# Antibody contacts with the anti-sigma F factor antagonist

The target was the anti-sigma F factor antagonist of Bacillales, a regulator of sporulation. Its binding site comprised the C-terminal helix and neighbouring strands and loops, where hydrophobic side chains lay among charged ones.

Target sequence: MALQSYFVQMDDVLIIRLDGELDHHATKELKRRWQEAIEREDIQHIVLNLEHLTFMDSSGIGIILGRYKEIEAKNGEIVICAVHPSVERLLTMAGIFKIIRKEASEETALLCLGGV

Starting antibody Fv: VH: QVQLVQSGAEVKKPGASVKVSCKASGYTSTLNVDHWVRQAPGQGLEWMGYILNYDSYTKYAQNFQDRVTMTRDTSISTAYMELSRLRSDDTAVYYCARIYIARNKGPKEYWGQGTTVTVSS VL: DIVMSQSPSSLSASVGDRVTITCKSSQSLASPNGKKNFLAWYQQKPGKSPKLLIYWGDKLESGVPDRFSGSGSGTDFTLTISSLQPEDFATYYCQQFEESRTFGQGTKLEIK

Structure prediction before any mutation:
């Protein structure tokens, strides 16, 4: 029910795994943690793993778009992976996948960032 | 340079569990993924799941989800796959494969020699 | 689940022949921007572990002879051996790695 977030750094990639529900009760703290992590000079790319995210509302869209712009400004990329159908529908309707790559799994997201 | 050495053959009875180990030699500090794949006698390859080497994140194939556990011990560079509630059709050679992910190059992939698991009454 | 179908299931050829093996997936393996395909090809000899030949549909793995090539996109993929050598006697598998990684059933290549 409440959102749990897990931040794992590997080289210049920040992996963020969300578990639970992303609504406006959760967005302020998630935004703060995410912004602090991105401010580290050695973070270039983000993998956002939504495998265990069961719900998202429009406030979650704003968090994602804000972080996308911050990473794009560093010439980096954000990749979203493992999205359940209901969350996928919301992100699709919001136009997120027009600008952010969607992958089926965390492994494929990481491979795409490591591709030549 | 990188070698993956798996534990030896096992004979099990139905209902038991088996734990196969996969030890890497050759040093690396890059992101890597350990996959497990099995092959029944005369059959093709079947993917079972993976574990990431840095935080024990796992993803399992759907038909193994309730019976497989993948773990690792980074202090000895070893990955483990445990399959529970064995049946005769779990008789197979079990492989580990390690994929090293590098941002500027294609992935490098290494396979263990295989571990034969025989399940018979 | 993404189903992978290979053909033929077996084939015999002579040294020097050009050999093609095809693989079809039940859904597209193309990346969203269309530039990559989540498809790999493996070689397996009797009693040995599989060996990666091709990844991303058409990228040759380091150390693999250039007589091997991969082509195709979306749902239809081909492995080609341009001039068959005696050491190419093996079973070949395609593998999708977009979701839950699945292999084709294999193609056994026998030398006449």
């Amino acid at each position: 029910m409440a959102l749990q977030s897990y931040f794992v750094q590997m080289d210049d990639v920040l992996i963020i795994r969300l578990d639970g529900e992303l609504d406006h009760h959760a967005t302020k703290e998630l935004k703060r943690r995410w912004q602090e992590a991105i401010e580290r000079e050695d973070i270039q790319h983000i993998v956002l793993n939504l495998e265990h995210l069961t719900f998202m509302d429009s406030s979650g869209i704003g968090i994602i778009l804000g972080r996308y712009k911050e990473i794009e400004a560093k010439n980096g990329e954000i990749v979203i992976c493992a999205v359940h159908p209901s969350v996928e529908r919301l992100l699709t309707m919001a136009g997120i996948f027009k600008i952010i790559r969607k992958e089926a799994s965390e492994e494929t997201a990481l491979l795409c960032l490591g591709g030549v | 340079q990188v070698q993956l050495v798996q534990s030896g053959a096992e004979v099990k009875k139905p209902g038991a569990s088996v734990k196969v180990s996969c030890k890497a030699s050759g040093y690396t500090s890059t992101l890597n993924v350990d996959h497990w794949v099995r092959q029944a006698p005369g059959q093709g390859l079947e993917w079972m799941g993976y574990i990431l080497n840095y935080d024990s994140y796992t993803k399992y194939a759907q038909n193994f989800q309730d019976r497989v556990t993948m773990t690792r011990d980074t202090s000895i560079s070893t990955a483990y796959m445990e399959l529970s509630r064995l049946r005769s059709d779990d008789t197979a050679v079990y492989y580990c494969a390690r994929i090293y992910i590098a941002r500027n190059k294609g992935p490098k992939e290494y396979w263990g020699q295989g571990t034969t698991v025989t399940v018979s009454s | 689940d993404i189903v992978m179908s290979q053909s033929p299931s077996s084939l015999s050829a002579s040294v020097g022949d050009r050999v093609t093996i095809t693989c079809k997936s039940s859904q597209s393996l193309a990346s969203p921007n269309g530039k990559k395909n989540f498809l790999a090809w493996y070689q397996q000899k009797p009693g040995k572990s599989p060996k990666l030949l091709i990844y991303w549909g058409d990228k040759l793995e380091s150390g693999v002879p250039d007589r091997f090539s991969g082509s195709g996109s979306g749902t239809d993929f081909t492995l080609t051996i341009s001039s068959l050598q005696p050491e190419d006697f093996a079973t070949y598998y395609c593998q999708q790695f977009e979701e839950s990684r699945t292999f084709g059933q294999g193609t056994k290549l026998e030398i006449k």

All structures and outcomes were computational predictions, and none was checked experimentally. Numbering is sequential along each chain; binder residues are marked VH or VL.

## CDR-H2 and the light-chain loops

In the first trial, grafting VH V33I/Y57F with VL F97M onto the starting design greatly loosened its predicted grip. VH Val33 had rested against target Glu107, and VL Phe97 against target Leu111. VH Tyr57 had contacted target Arg17 and Glu106 and hydrogen-bonded to Asn49 and Glu51. The variant could not be placed reliably. Losing the tyrosine hydroxyl was a plausible cause, although no replacement was isolated.

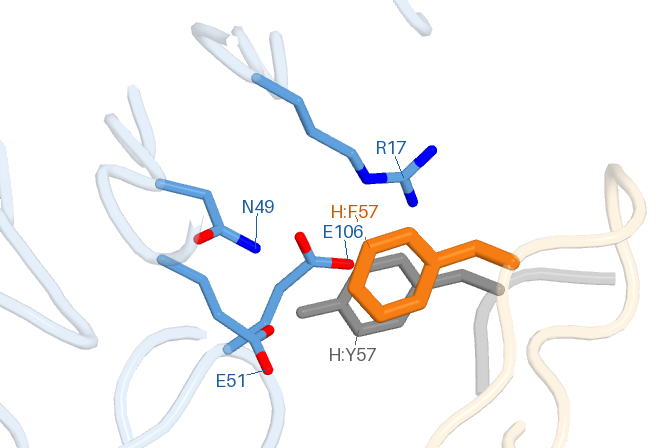
VH Y57F (old side chain gray, new orange) is shown with target Arg17, Asn49, Glu51 and Glu106 (blue). Only one of the repeated predictions is pictured each time, with dashes for its possible hydrogen bonds; a bond that most other predictions lack is treated as absent in the text.

Benchmarked against the running best, VH Y54F with VL P32S/K36R ranked higher for predicted binding and was carried forward. VH Phe54 retained the contacts with target Val8 and Met10, which apparently needed no hydroxyl. In CDR-L1, two marginal contacts became closer: VL Ser32 hydrogen-bonded to target Arg101 and Glu103, and VL Arg36 lay against target Val116. These gains may have outweighed the lost VH Tyr50 bond to the target Glu107 backbone and the lost VH Tyr57 contact with target Glu106.

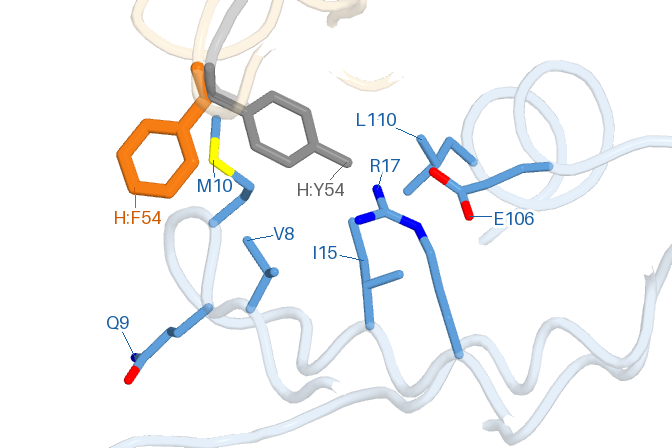
VH Y54F is shown with target Val8, Met10 and Ile15.

Predicted affinity following VL E98F/R101L, with the running best as reference, decreased sharply. In CDR-L3, the VL Glu98 backbone had bonded to target Ser105, and VL Arg101 had formed a salt bridge with target Glu107. No dependable complex emerged, possibly because leucine could not pair with that charge.

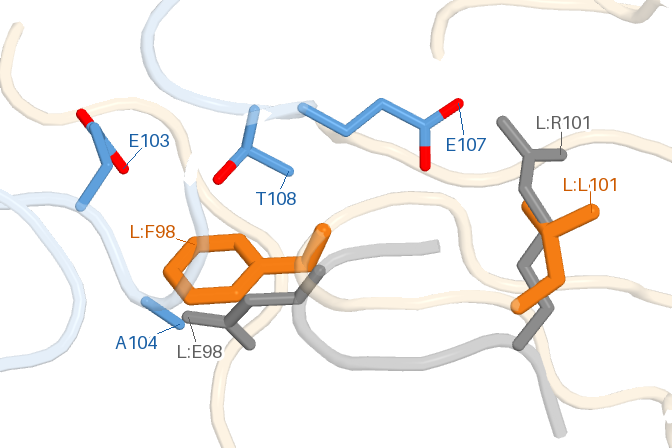
VL E98F/R101L is overlaid on the earlier pose with target Ala104, Glu107 and Thr108.

Grafting VL S31T/S32P onto the running best greatly weakened its modelled grip. VL Ser31 had only brushed target Arg101 and Glu103, whereas VL Ser32 had hydrogen-bonded to both. Proline lacks the donors for such bonds, but the starting design had accommodated it, so this did not fully explain why the variant had no reliable placement.

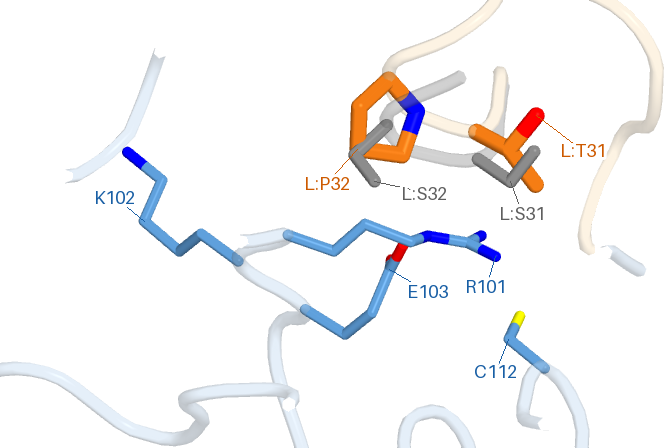
VL S31T/S32P is overlaid on the earlier pose with target Arg101, Lys102 and Glu103.

Against the running best, the VL E98F/R101Y variant ranked far lower for predicted binding. Its position on the target was unresolved. Although tyrosine can donate a hydrogen bond, it lacks the positive charge that VL Arg101 had offered target Glu107. Both trials at this pair of positions included VL E98F, which could also have been responsible.

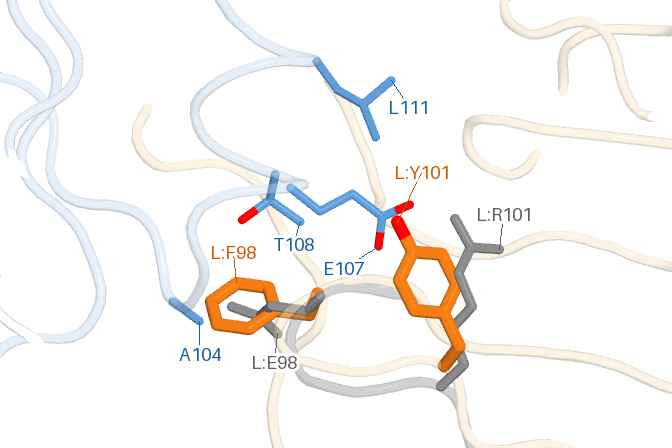
VL E98F/R101Y is overlaid on the earlier pose with target Glu107, Thr108 and Leu111.

Computed affinity following VL R36M/R101K fell far below that of the running best. The two arginines had contacted target Val116 and Glu107, respectively, and no credible complex formed without them. Lysine preserved the charge at VL position 101, so arginine's reach or branched hydrogen-bonding group may also have mattered.

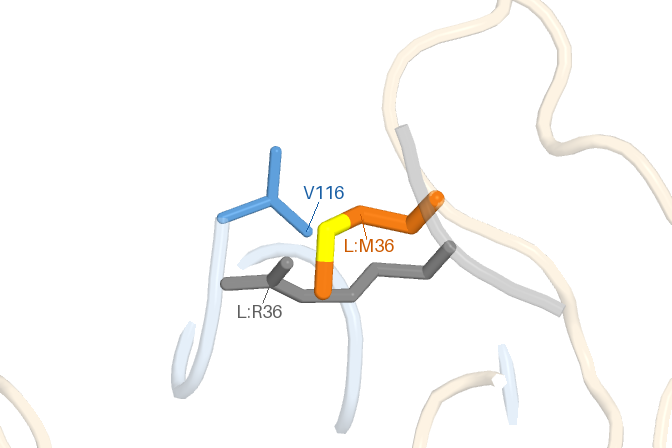
VL R36M is shown with target Val116.

Introducing VL N33Q/R36L into the running best loosened its predicted grip. VL Gln33 remained peripheral, while VL Leu36 gave up target Val116 and only grazed Cys112. CDR-L3 gained backbone bonds to target Thr108, but VH Thr30, VH Lys59 and VL Ser32 lost polar links to target Asp11, Glu51 and Glu103, respectively. The cost may therefore have been spread across the interface.

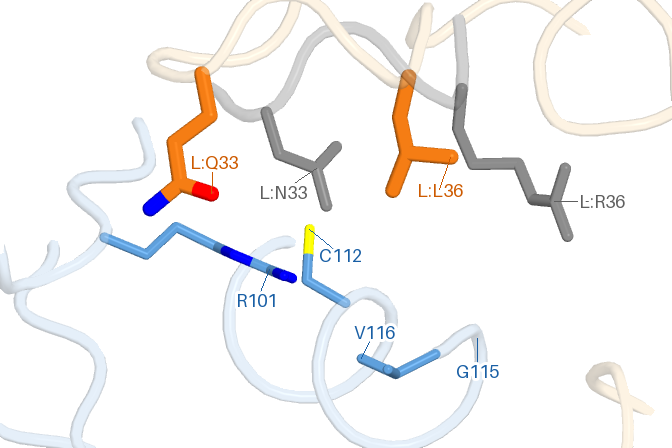
VL N33Q/R36L is shown with target Arg101, Cys112 and Val116.

## The heavy-chain loops

Compared with the running best, VH L31M/Y57K with VL R101K ranked far lower for modelled binding. VH Leu31 had nestled against target Met10 and Leu110, VH Tyr57 had engaged target Arg17 and Glu51, and VL Arg101 had paired with target Glu107. The new contacts could not be established. Repulsion between VH Lys57 and target Arg17 was one possible cause, and the recurring VL R101K another.

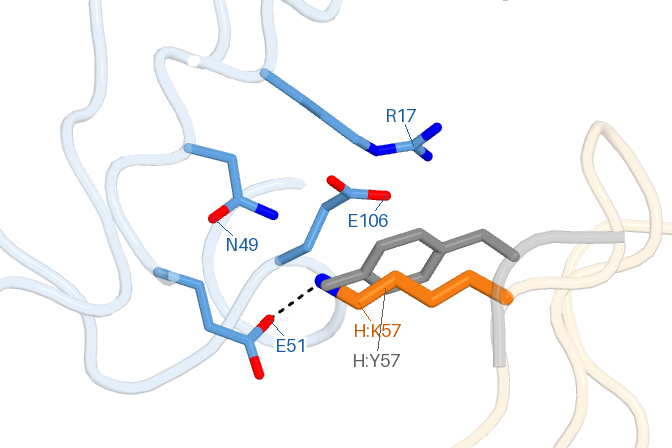
VH Y57K is shown with target Arg17, Asn49, Glu51 and Glu106.

Predicted affinity following VH L52Y/A102Y increased over the running best, and both replacements were kept. VH Leu52 had scarcely reached the target, whereas VH Tyr52 lay against target Glu106 and Leu110 and hydrogen-bonded to Glu106. VH Leu31 and Ile101 meanwhile lost contact with target Leu110. VH position 102 made no persistent contact before or after, suggesting that the gain came from the ring and hydroxyl of VH Tyr52.

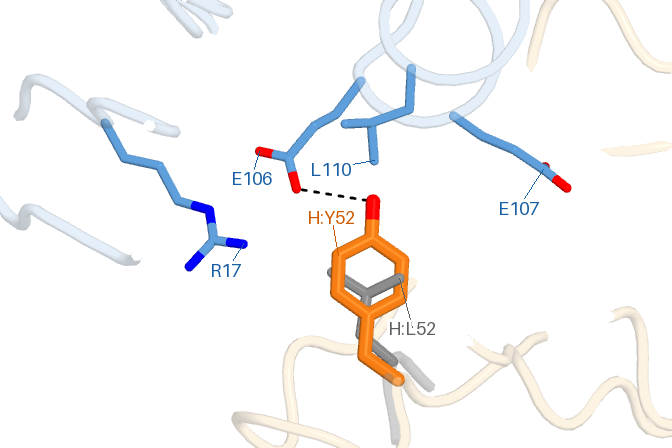
VH L52Y is shown with target Arg17, Glu106 and Leu110.

Grafting VH Y52N/R103Y onto the running best greatly loosened its computed grip. The shorter VH Asn52 lost target Leu110 and the bond to Glu106. In CDR-H3, VH Tyr103 exchanged a salt bridge with target Asp12 for a hydrogen bond, keeping Leu113 and adding Val13. The binder shifted, and CDR-L1 lost contacts with target Arg101 and Val116. Either replacement could have caused the decline.

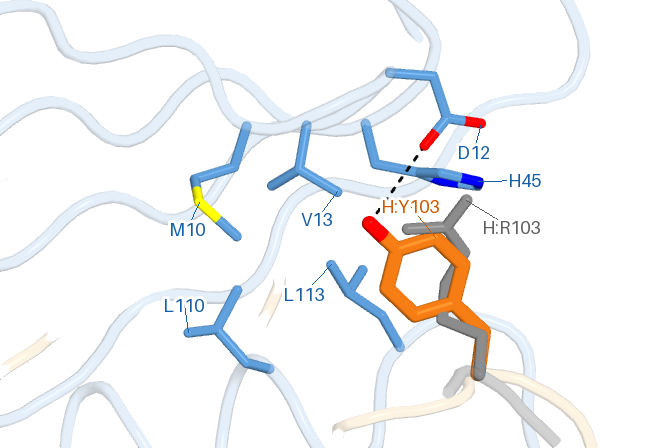
VH R103Y is shown with target Asp12, Val13 and Leu113.

Benchmarked against the running best, the VH Y57E/N104F variant ranked far lower for predicted binding. No trustworthy complex was obtained. VH Asn104 had made no lasting contact, so the likelier cause was VH Glu57, which replaced a well-connected ring with a negative charge near target Glu51 and Glu106.

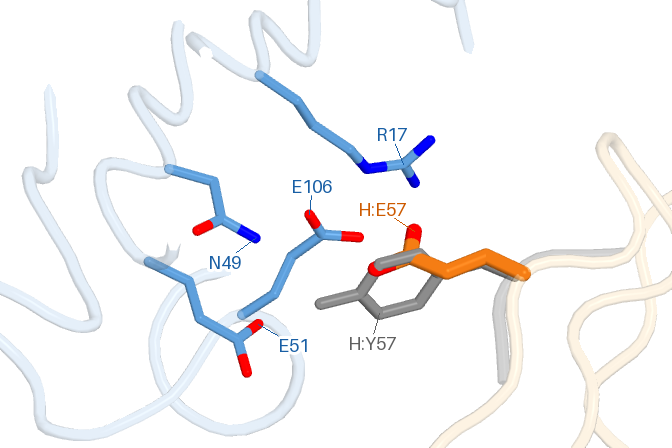
VH Y57E is overlaid on the earlier pose with target Arg17, Glu51 and Glu106.

## Around the target's loops and C-terminus

Expected affinity following VL S31T/R36G was roughly maintained, and the running best stayed unchanged. VL Gly36 barely reached target Val116, but VL Thr31 took over that contact, perhaps compensating. VH Ile101 and VL Trp56 gained packing against target Leu110 and Cys112, while CDR-H2 lost polar links to target Asn49 and Glu51.

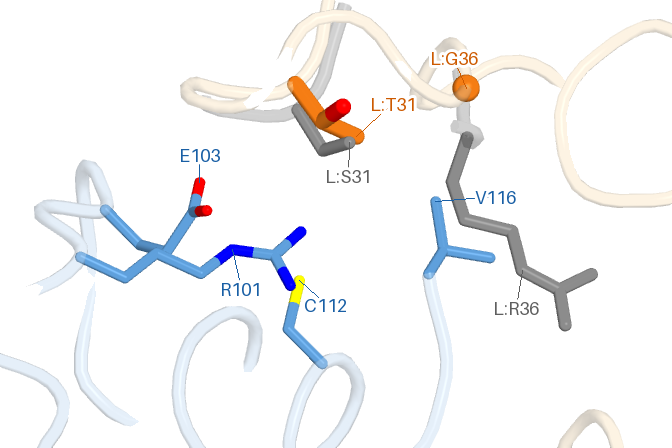
VL S31T/R36G is shown with target Arg101, Glu103 and Val116.

Adding VH R103S with VL S31A/F38T to the running best greatly weakened its predicted grip. VH Arg103 had engaged target Asp12 and Leu113, VL Phe38 had covered target Thr108 and Cys112, and VL Ser31 had been marginal. The variant found no reliable placement, plausibly because smaller side chains removed a salt bridge and aromatic packing together.

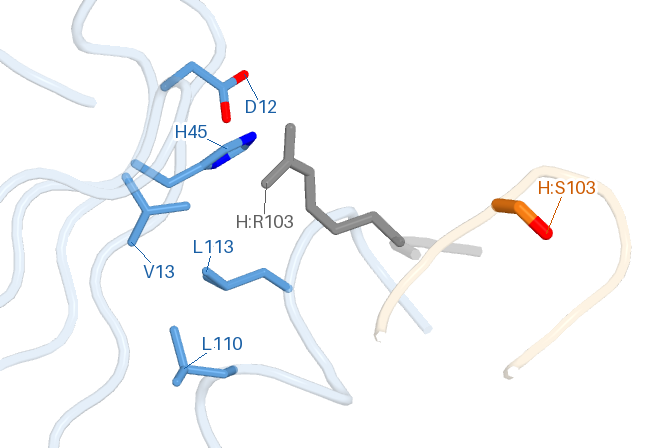
VH R103S is overlaid on the earlier pose with target Asp12, His45 and Leu113.

Relative to the running best, the VH L31Y/N104G variant ranked higher for computed binding and was carried forward. In CDR-H1, VH Tyr31 kept leucine's contact with target Met10, extended to Asp11 and hydrogen-bonded to its backbone. VH Gly104 only skimmed target Gly114, but its flexibility may have helped VH Ile101 gain contacts with target Met10 and Leu110. The two contributions were not separated.

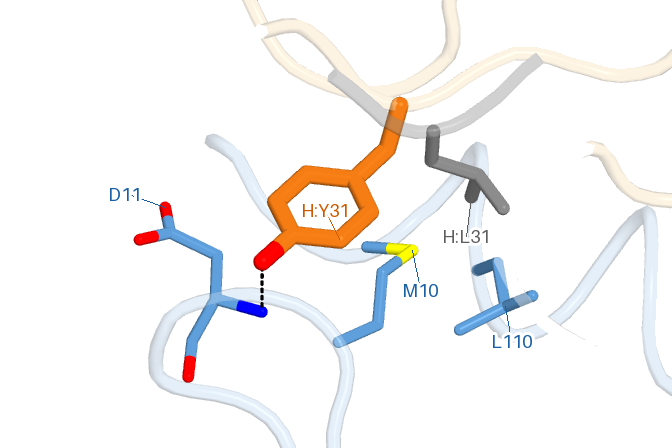
VH L31Y is shown with target Met10, Asp11 and Leu110.

Modelled affinity following VL N33D/E98S remained about that of the running best, which was retained. The previously marginal VL position 33 gained a salt bridge with target Arg101. VL Ser98, however, lost the packing against target Ala104 and the backbone bond to target Ser105, so the effects may have cancelled.

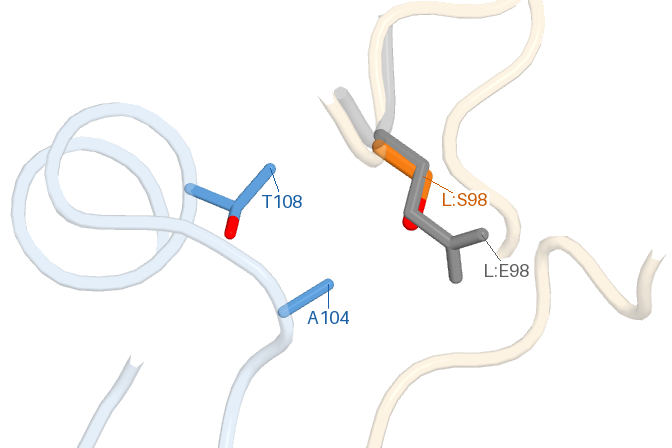
VL E98S is shown with target Ala104 and Thr108.

## The assembled interface

The overall best design carried VH L31Y/L52Y/Y54F/A102Y/N104G and VL P32S/K36R. It ranked far above the start for predicted binding, with moderate confidence in its interface. VH Tyr102 now contacted target Met10, Val13, Leu113 and Gly114, while VH Arg103 was no longer among the interface contacts.

Final design: VH: QVQLVQSGAEVKKPGASVKVSCKASGYTSTYNVDHWVRQAPGQGLEWMGYIYNFDSYTKYAQNFQDRVTMTRDTSISTAYMELSRLRSDDTAVYYCARIYIYRGKGPKEYWGQGTTVTVSS VL: DIVMSQSPSSLSASVGDRVTITCKSSQSLASSNGKRNFLAWYQQKPGKSPKLLIYWGDKLESGVPDRFSGSGSGTDFTLTISSLQPEDFATYYCQQFEESRTFGQGTKLEIK

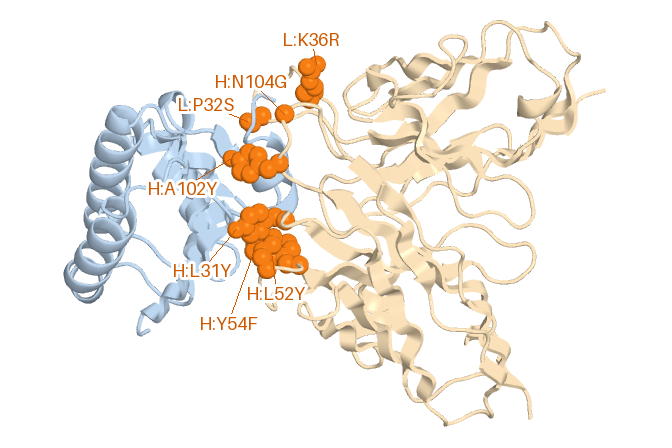
The final complex is shown with the target pale blue, the binder pale orange and side chains differing from the start as orange spheres.

The predictions favored aromatic rings over the target's hydrophobic surface: VH Tyr31, Phe54 and Tyr102 around target Met10, and VL Phe38, Trp56 and Phe97 along target Leu111 and Cys112, with VH Ile101 linking the two patches. They also favored hydroxyl-bearing residues beside polar partners, notably VH Tyr31 at target Asp11, VH Tyr52 at target Glu106, VH Tyr57 at target Glu51 and VL Ser32 at target Glu103. Opposite charges paired VL Arg101 with target Glu107, VH Asp55 with target Arg17 and VH Lys59 with target Glu51.

The predictions most consistently disfavored replacing VH Tyr57 or VL Arg101, even conservatively. Variants that restored VL Pro32, shrank VH Tyr52 or VL Phe38, or replaced VH Arg103 also fared poorly. Because every trial combined replacements, these positional preferences remained inferences.